User: The target is the NIF system FeS cluster assembly NifU N-terminal domain-containing protein from Williamsoniiplasma.

Target sequence: MSFLHRRVMKQYTEQEMRKIIVERYSKPQNFSEQKPNLYAEVKLKLDTCSDQLNLFIKTANNLIIDVKFNGTGCAIATASADILCEMMKDESFEKAGELLNEYTHLIEHDQEVDANLLNDLIVFQNVYKQRARKKCATLFSNGLLTIIKGENNEK

Starting minibinder sequence: QNVEPYKIGNKILGFTDDGIYLLDLKKKKMQPIDDDSDIFWDLLKHKISKDVSPEEIELFKKLLNQ

Predicted structure:
Amino acid sequence: MSFLHRRVMKQYTEQEMRKIIVERYSKPQNFSEQKPNLYAEVKLKLDTCSDQLNLFIKTANNLIIDVKFNGTGCAIATASADILCEMMKDESFEKAGELLNEYTHLIEHDQEVDANLLNDLIVFQNVYKQRARKKCATLFSNGLLTIIKGENNEK
Amino acid sequence: QNVEPYKIGNKILGFTDDGIYLLDLKKKKMQPIDDDSDIFWDLLKHKISKDVSPEEIELFKKLLNQ
Repeated sequence: MSFLHRRVMKQYTEQEMRKIIVERYSKPQNFSEQKPNLYAEVKLKLDTCSDQLNLFIKTANNLIIDVKFNGTGCAIATASADILCEMMKDESFEKAGELLNEYTHLIEHDQEVDANLLNDLIVFQNVYKQRARKKCATLFSNGLLTIIKGENNEK
Repeated sequence: QNVEPYKIGNKILGFTDDGIYLLDLKKKKMQPIDDDSDIFWDLLKHKISKDVSPEEIELFKKLLNQ
């Protein structure tokens, strides 16, 4: 008999994970009707669905000061955006990159992941079973990755 | 009996101690939502609110106990 489950280090039941997704979708904590003053805006769009999110970010000295979002997205896109905003706040670009890369592995299901690092993002651990929803799950995280990697051009 | 309800069109999605249930308000019929069911994920393509009336909650609880 095994007491351990290889996939889950933070103990969420399937019902708890689904409930967190629904709650974040119905009542997101980091939604902003308008771009806050002195924030940059990045428009995020999926080719294959109607997801259109706006990412609002304030940075200084390779630190993410704050992240907000608005727009229209499915539950997975909206809930992941809301949780990511919370987890990115006050993070260095380096630490944010580590977290965002780990989250991509969670969604792609291509290696073991650190559940302690992912925190509440672990609620998306079963999204990989739904191929069409993978793109929704990474819409916002890919936007964040692009922003923090934008400083890695030739200069 | 704890029910955390969300409204989706003419349906109530309820998280209960015994699982996840979907109530069709027009048909007054309730069904459990299976763990791997596409029904749950398809519901999430729609707008969800927490604006569930006391009457709708009582109907949900009544049908849940049948």

All structures and binding outcomes here are predictions, with no measurements behind them.

How would changing the binder's Leu13 to Gly and Phe40 to Met affect the interaction?

Advisor: It would weaken it greatly, by prediction, so the starting design remains the baseline. Phe40, in the binder's first helix, rests against target Arg18 and Val22, while Leu13 in strand 2 grazes Val22. The candidate has no reliable bound arrangement. Losing the ring or loosening the strand with glycine could each be responsible.

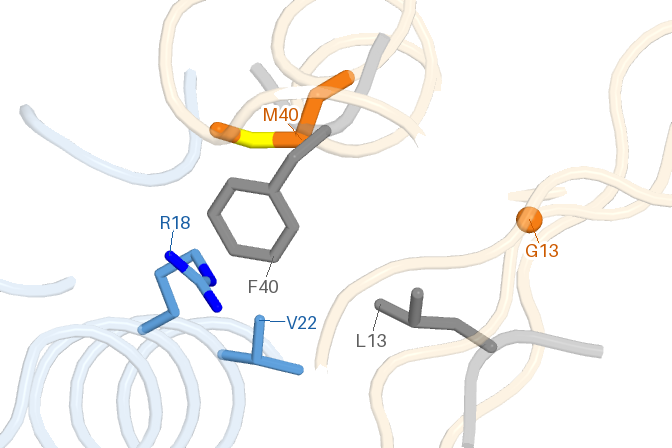
Phe40 to Met and Leu13 to Gly, with old side chains gray, new ones orange, and target Arg18 and Val22 blue. Throughout, dashed lines are the polar contacts of just the one model drawn; the text goes by what most predictions agree on, which may be fewer bonds.

User: True or false: Phe15 to Gln makes the binder weaker.

Advisor: True, predicted binding weakens. From strand 2, the binder's Phe15 lies against target Gln15, Arg18, Lys19 and Val22. With glutamine, the binder cannot be placed confidently. A polar amide probably cannot replace a ring that covers valine and the carbon stems of long side chains.

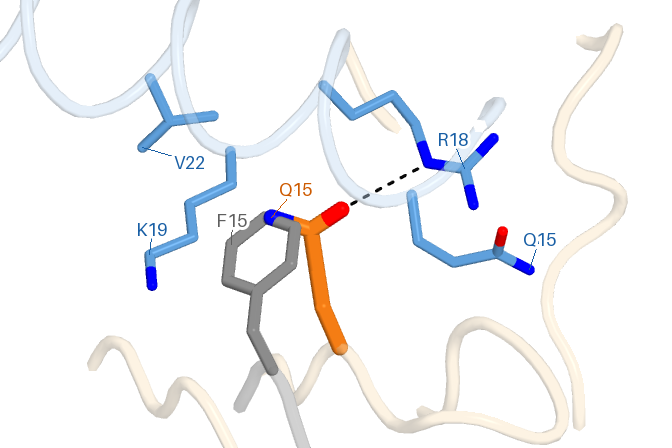
Binder Phe15 to Gln, with target Gln15, Arg18, Lys19 and Val22.

User: Gain, loss or no change from binder Leu44 to Ile?

Advisor: A predicted loss. Leu44, in helix 1, touches target Ala75 and shares a backbone-to-backbone hydrogen bond with it. The candidate's placement is uncertain. Isoleucine is similarly hydrophobic but branches nearer the backbone, which may hinder that close approach.

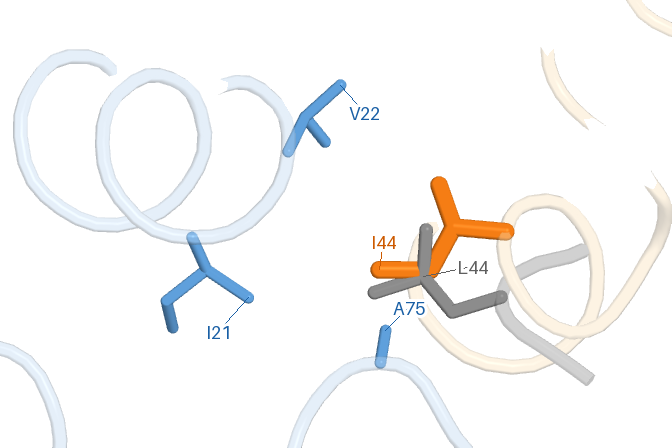
Leu44 to Ile, with target Ile21, Val22 and Ala75.

User: How would binder Asp34 to Glu and Phe40 to Trp change the interaction?

Advisor: They would strengthen it greatly in the prediction, and this candidate becomes the baseline. Loop position 34 keeps its backbone hydrogen bond to target Arg18, and Trp40 covers target Arg18 and Val22 as phenylalanine does. Elsewhere, binder Leu44 gains packing against target Ile76, and binder Lys45 against target Arg133. The broader indole may seat the helix better, though neither substitution can be credited alone.

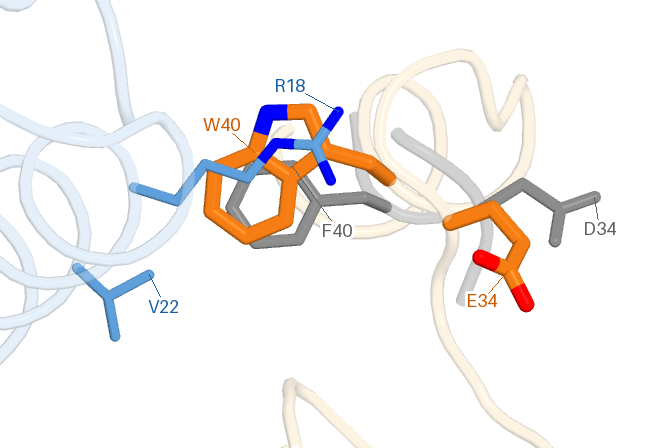
Phe40 to Trp and Asp34 to Glu, with target Arg18 and Val22.

User: True or false: Tyr6 to Leu with Asp36 to Gln weakens the binder.

Advisor: True, it is predicted to bind far more weakly. Tyr6, in strand 1, sits against target Val22 and Ser26 and hydrogen-bonds to Glu23, whereas the binder's loop residue Asp36 only brushes target Arg18. No dependable complex emerges for the candidate. Leucine lacks both ring and hydroxyl, making it the likelier cause, but the effects are not separated.

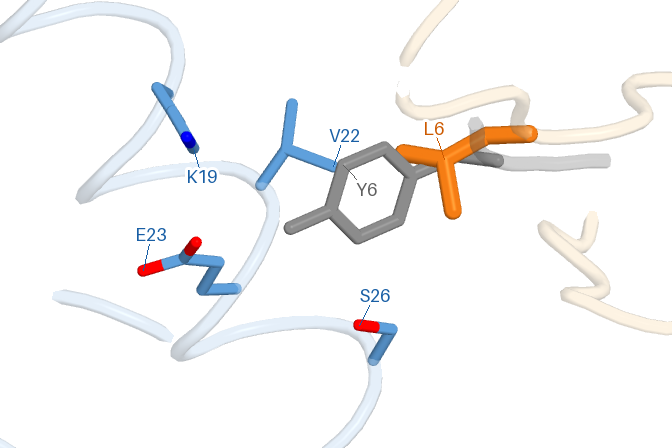
Tyr6 to Leu, with target Lys19, Val22, Glu23 and Ser26.

User: Gain, loss or no change from binder Ser37 to Lys?

Advisor: A large computed loss. Ser37, in the loop before helix 1, hardly reaches target Arg18, yet lysine leaves the binding mode unresolved. So small a contact does not explain this. A long, positive side chain may be unwelcome near that arginine.

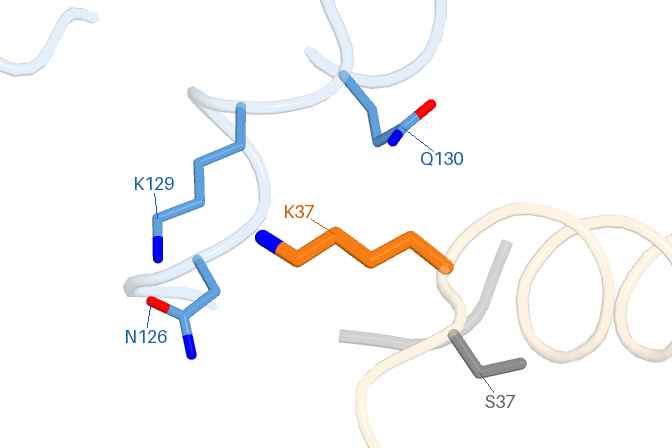
Ser37 to Lys, with target Asn126, Lys129 and Gln130.

User: How would binder Glu4 to Asn and Lys47 to Tyr affect binding?

Advisor: They would be expected to weaken it sharply. Glu4, in strand 1, forms a salt bridge with target Lys19, while the shorter, neutral asparagine only skims Lys19 and Glu23. Loop position 47 grazes target Tyr25 either way. Hydrogen bonds also vanish from binder Tyr6, Leu44 and His46 to target Glu23, Ala75 and Tyr25, respectively. The lost charge plausibly contributes, but either substitution could cause the wider disruption.

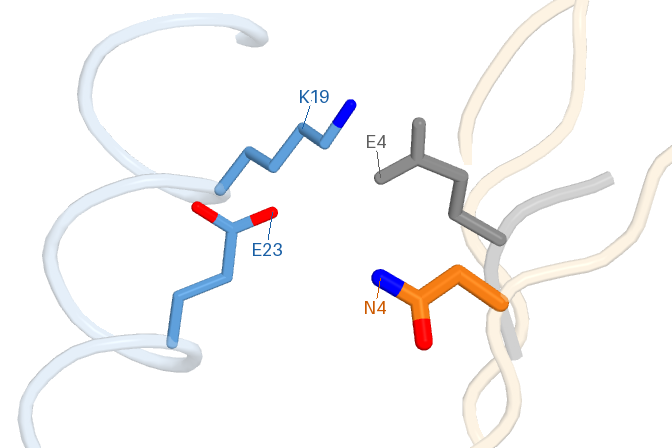
Glu4 to Asn, with target Lys19 and Glu23.

User: True or false: Trp40 to Tyr with Ser49 to His makes a weaker binder.

Advisor: True, modelled binding falls steeply. In the baseline, Trp40 covers target Arg18 and Val22, and the loop's Ser49 just reaches target Ser26. The candidate has no trustworthy placement. Tyrosine's smaller ring and polar tip may fit poorly, or histidine may disturb the loop.

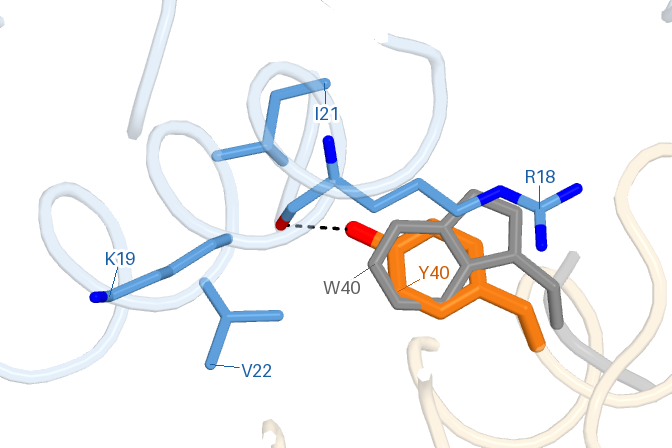
Trp40 to Tyr, with target Arg18, Lys19, Ile21 and Val22.

User: Gain, loss or no change from binder Lys47 to Leu and Ile48 to Tyr?

Advisor: A heavy loss is predicted. In this loop, Ile48 nestles against target Val22 and Tyr25, while Lys47 has only glancing contact with Tyr25. With both replaced, the bound arrangement is uncertain. Tyrosine may be too bulky for isoleucine's place, although the leucine could also matter.

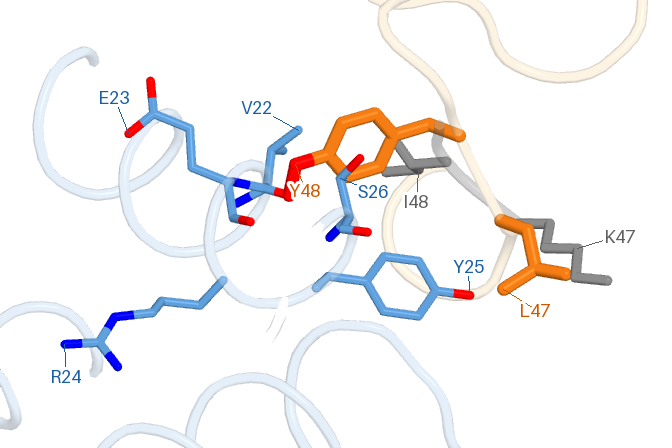
Ile48 to Tyr and Lys47 to Leu, with target Val22 through Ser26.

User: How would binder Ser49 to Ala change the interaction?

Advisor: It would weaken it greatly, according to the prediction. Ser49 only brushes target Ser26, and alanine makes no steady contact. Farther away, binder Tyr6 loses its hydrogen bond to target Glu23, and target Arg18 loses both packing from binder Ile20 and the backbone hydrogen bond from binder Glu34. The serine hydroxyl may therefore help indirectly, perhaps by shaping its loop.

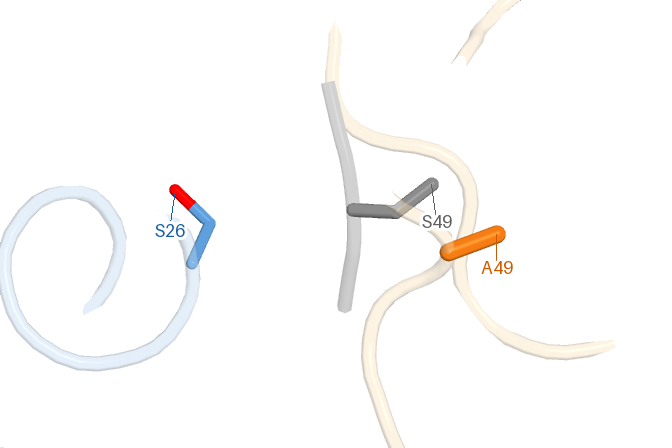
Ser49 to Ala, with target Ser26.

User: True or false: Phe15 to Leu weakens the binder.

Advisor: True, and the computed drop is large. The baseline's ring spans target Arg18, Lys19 and Val22, while leucine yields no convincing complex. Since glutamine also does poorly here, the position seems to need a broad, flat side chain, and hydrophobicity alone appears insufficient.

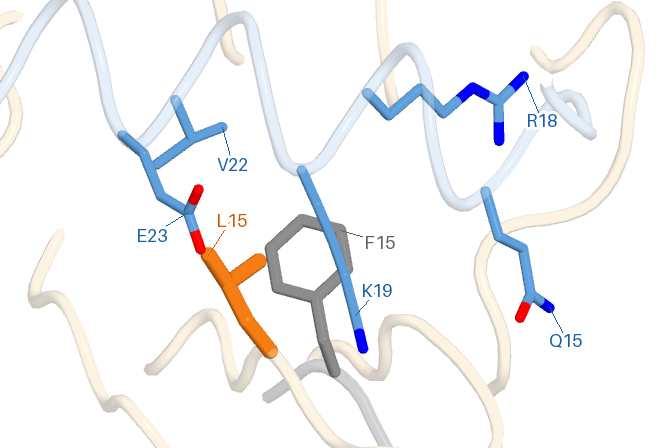
Phe15 to Leu, with target Gln15, Arg18, Lys19, Val22 and Glu23.

User: Gain, loss or no change from binder Leu13 to Ile and Ile48 to Lys?

Advisor: A large predicted loss. Leu13 is marginal to target Val22, but Ile48 lies directly against Val22 and Tyr25. The candidate cannot be positioned reliably. Putting a charge on that nonpolar patch is a plausible cause, though the strand substitution is not ruled out.

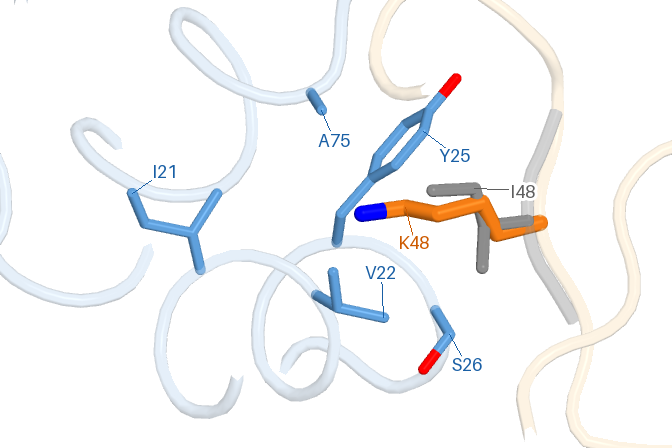
Ile48 to Lys, overlaid on the earlier design's pose, with target Ile21, Val22, Tyr25, Ser26 and Ala75.

User: How would binder Glu4 to Gln and Gly19 to Ser alter binding?

Advisor: They would weaken it, as modelled. Gln4 still leans on target Lys19 but cannot form the salt bridge. In strand 3, binder position 19 goes from grazing target Gln15 to a backbone hydrogen bond with it. Binder Leu13 and Lys50 also gain packing against target Val22 and Glu23, respectively. These additions may not repay the lost charge pair, or serine may strain a site suited to glycine.

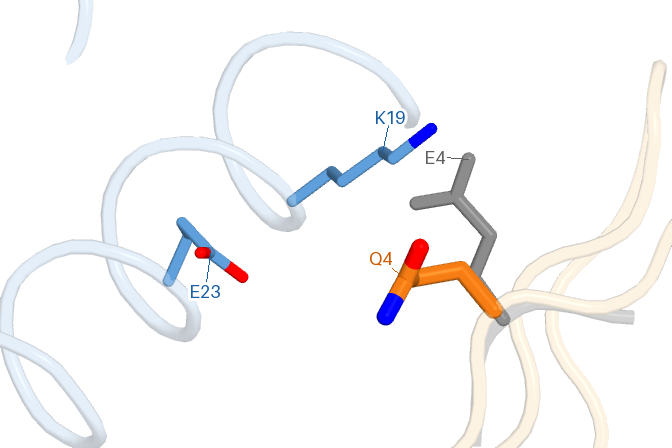
Glu4 to Gln, with target Lys19 and Glu23.

User: True or false: Trp40 to Phe with His46 to Tyr makes the binder weaker.

Advisor: True, weaker binding is expected. Phe40 still meets target Arg18 and Val22, and loop position 46 keeps its backbone hydrogen bond to target Tyr25. The unchanged contacts do not explain the decline. It fits a preference for the larger ring at 40, but Tyr46 could contribute.

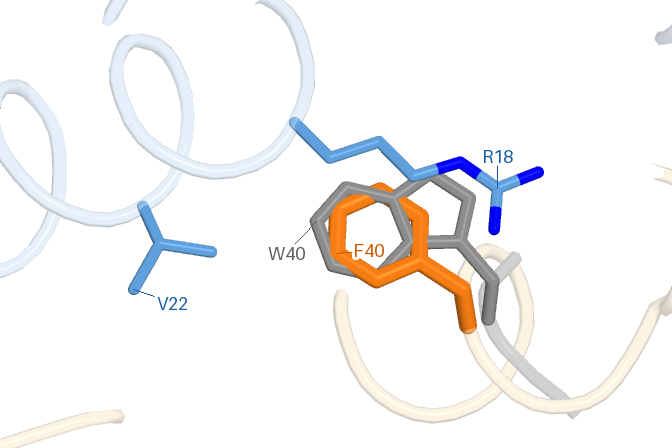
Trp40 to Phe, with target Arg18 and Val22.

User: Gain, loss or no change from binder Asp35 to Glu?

Advisor: Essentially no predicted change, so the baseline keeps Asp35. Either acid rests against target Glu14 from this loop, but the glutamate version lacks the backbone hydrogen bond to target Arg18. That particular bond appears dispensable here.

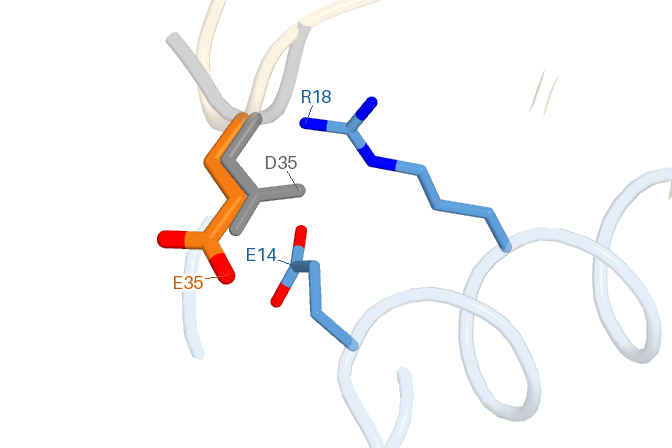
Asp35 to Glu, with target Glu14 and Arg18.

User: How would binder Asp38 to Gln change the interaction?

Advisor: It would strengthen it, by prediction, and Gln38 joins the baseline. Asp38, in helix 1, hydrogen-bonds to target Gln130 in the starting design but scarcely reaches it once Glu34 and Trp40 are present. Glutamine restores the bond, probably because it is longer and its amide can both donate and accept.

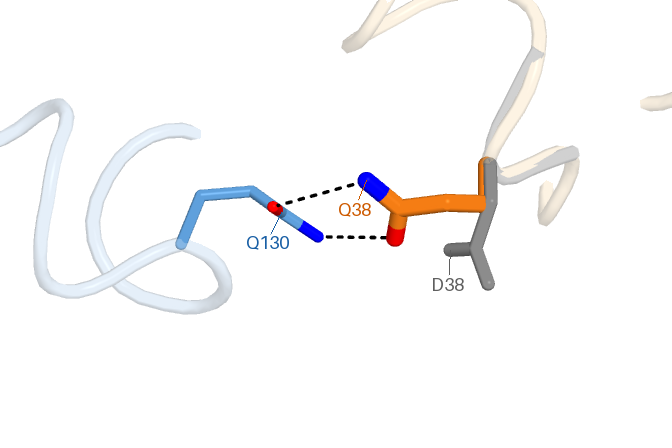
Asp38 to Gln, with target Gln130.

User: True or false: Tyr6 to Phe weakens the binder.

Advisor: True, computed binding declines. Phenylalanine keeps the packing against target Val22 and Ser26 and touches Glu23, but has no hydroxyl to bond with it. Binder Lys50 also loses its salt bridge to Glu23, and binder Asp35 comes near the like charge of target Glu14. The hydroxyl seems useful here, possibly for organizing nearby contacts too.

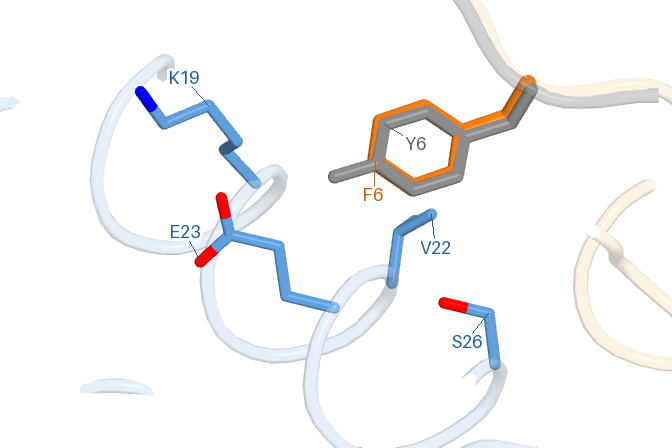
Tyr6 to Phe, with target Lys19, Val22, Glu23 and Ser26.

User: Gain, loss or no change from binder Glu4 to Asp and Lys45 to Asp?

Advisor: A predicted gain, and both enter the baseline. In helix 1, Lys45 holds a positive charge beside target Arg133, whereas Asp45 forms a salt bridge with it. Asp4 preserves the bridge to target Lys19, though it sits near the negative target Glu23, which loses its hydrogen bond with binder Tyr6 and its salt bridge with binder Lys50. Turning repulsion into attraction at 45 may outweigh those costs, but that substitution is not tested alone.

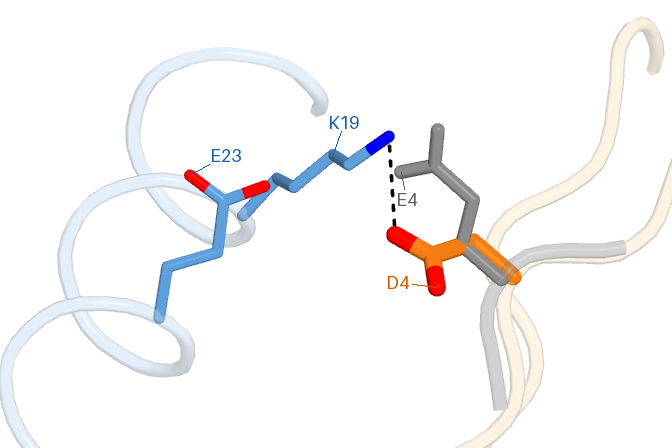
Glu4 to Asp, with target Lys19 and Glu23.

User: How would binder Ile33 to Tyr affect binding?

Advisor: It would weaken it severely in the prediction, so Ile33 stays. This loop residue makes only faint contact with target Arg18, yet tyrosine leaves no well-defined complex. The contacts offer little explanation, though the larger ring might distort the loop.

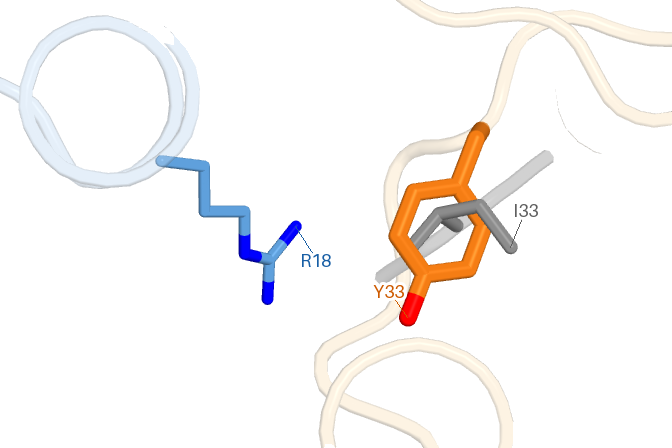
Ile33 to Tyr, with target Arg18.

User: Which design is best overall, and what does this target want from a binder?

Advisor: The best carries Glu4 to Asp, Asp34 to Glu, Asp38 to Gln, Phe40 to Trp and Lys45 to Asp. It has a confidently modelled interface and is predicted to bind far better than the start.

Its sequence: QNVDPYKIGNKILGFTDDGIYLLDLKKKKMQPIEDDSQIWWDLLDHKISKDVSPEEIELFKKLLNQ

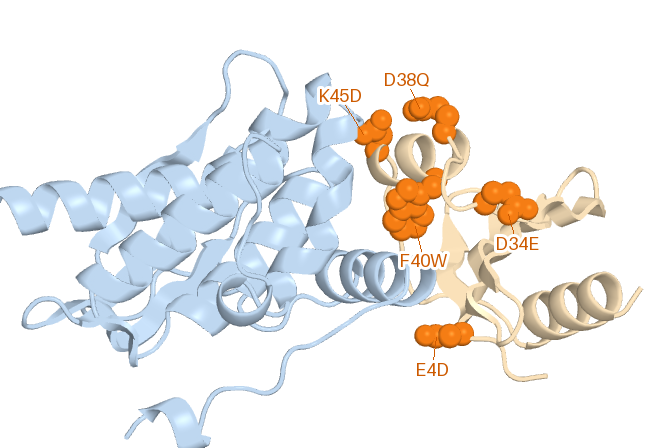
The whole final complex, with the target pale blue, the binder pale orange and side chains that differ from the start as orange spheres.

The predictions favor aromatic and hydrophobic cover over the target helix bearing Arg18 and Val22, supplied by binder Tyr6, Phe15, Trp40 and Ile48. Single substitutions support Tyr6 and Phe15, while the evidence for Trp40 and Ile48 comes from pairs. Binder Leu44 suits target Ala75 and Ile76. Binder Trp41 lies against target Asn126, Val127, Gln130 and Arg133, and binder Ile20 against target Gln15 and Arg18, though neither position is varied.

Around that core, the favored design has acids at binder positions 4 and 45, facing target Lys19 and Arg133, and a glutamine at 38 that reaches target Gln130. Backbone hydrogen bonds to target Gln15, Arg18, Tyr25 and Ala75 accompany this packing.

The predictions argue against removing the binder's ring at 15 or hydroxyl at 6, swapping leucine for isoleucine at 44 and, less directly, neutralizing position 4 or putting bulk or charge at 48. They also favor keeping binder Ile33, Ser37 and Ser49, loop residues that hardly touch the target but where each substitution tried brings a large predicted loss.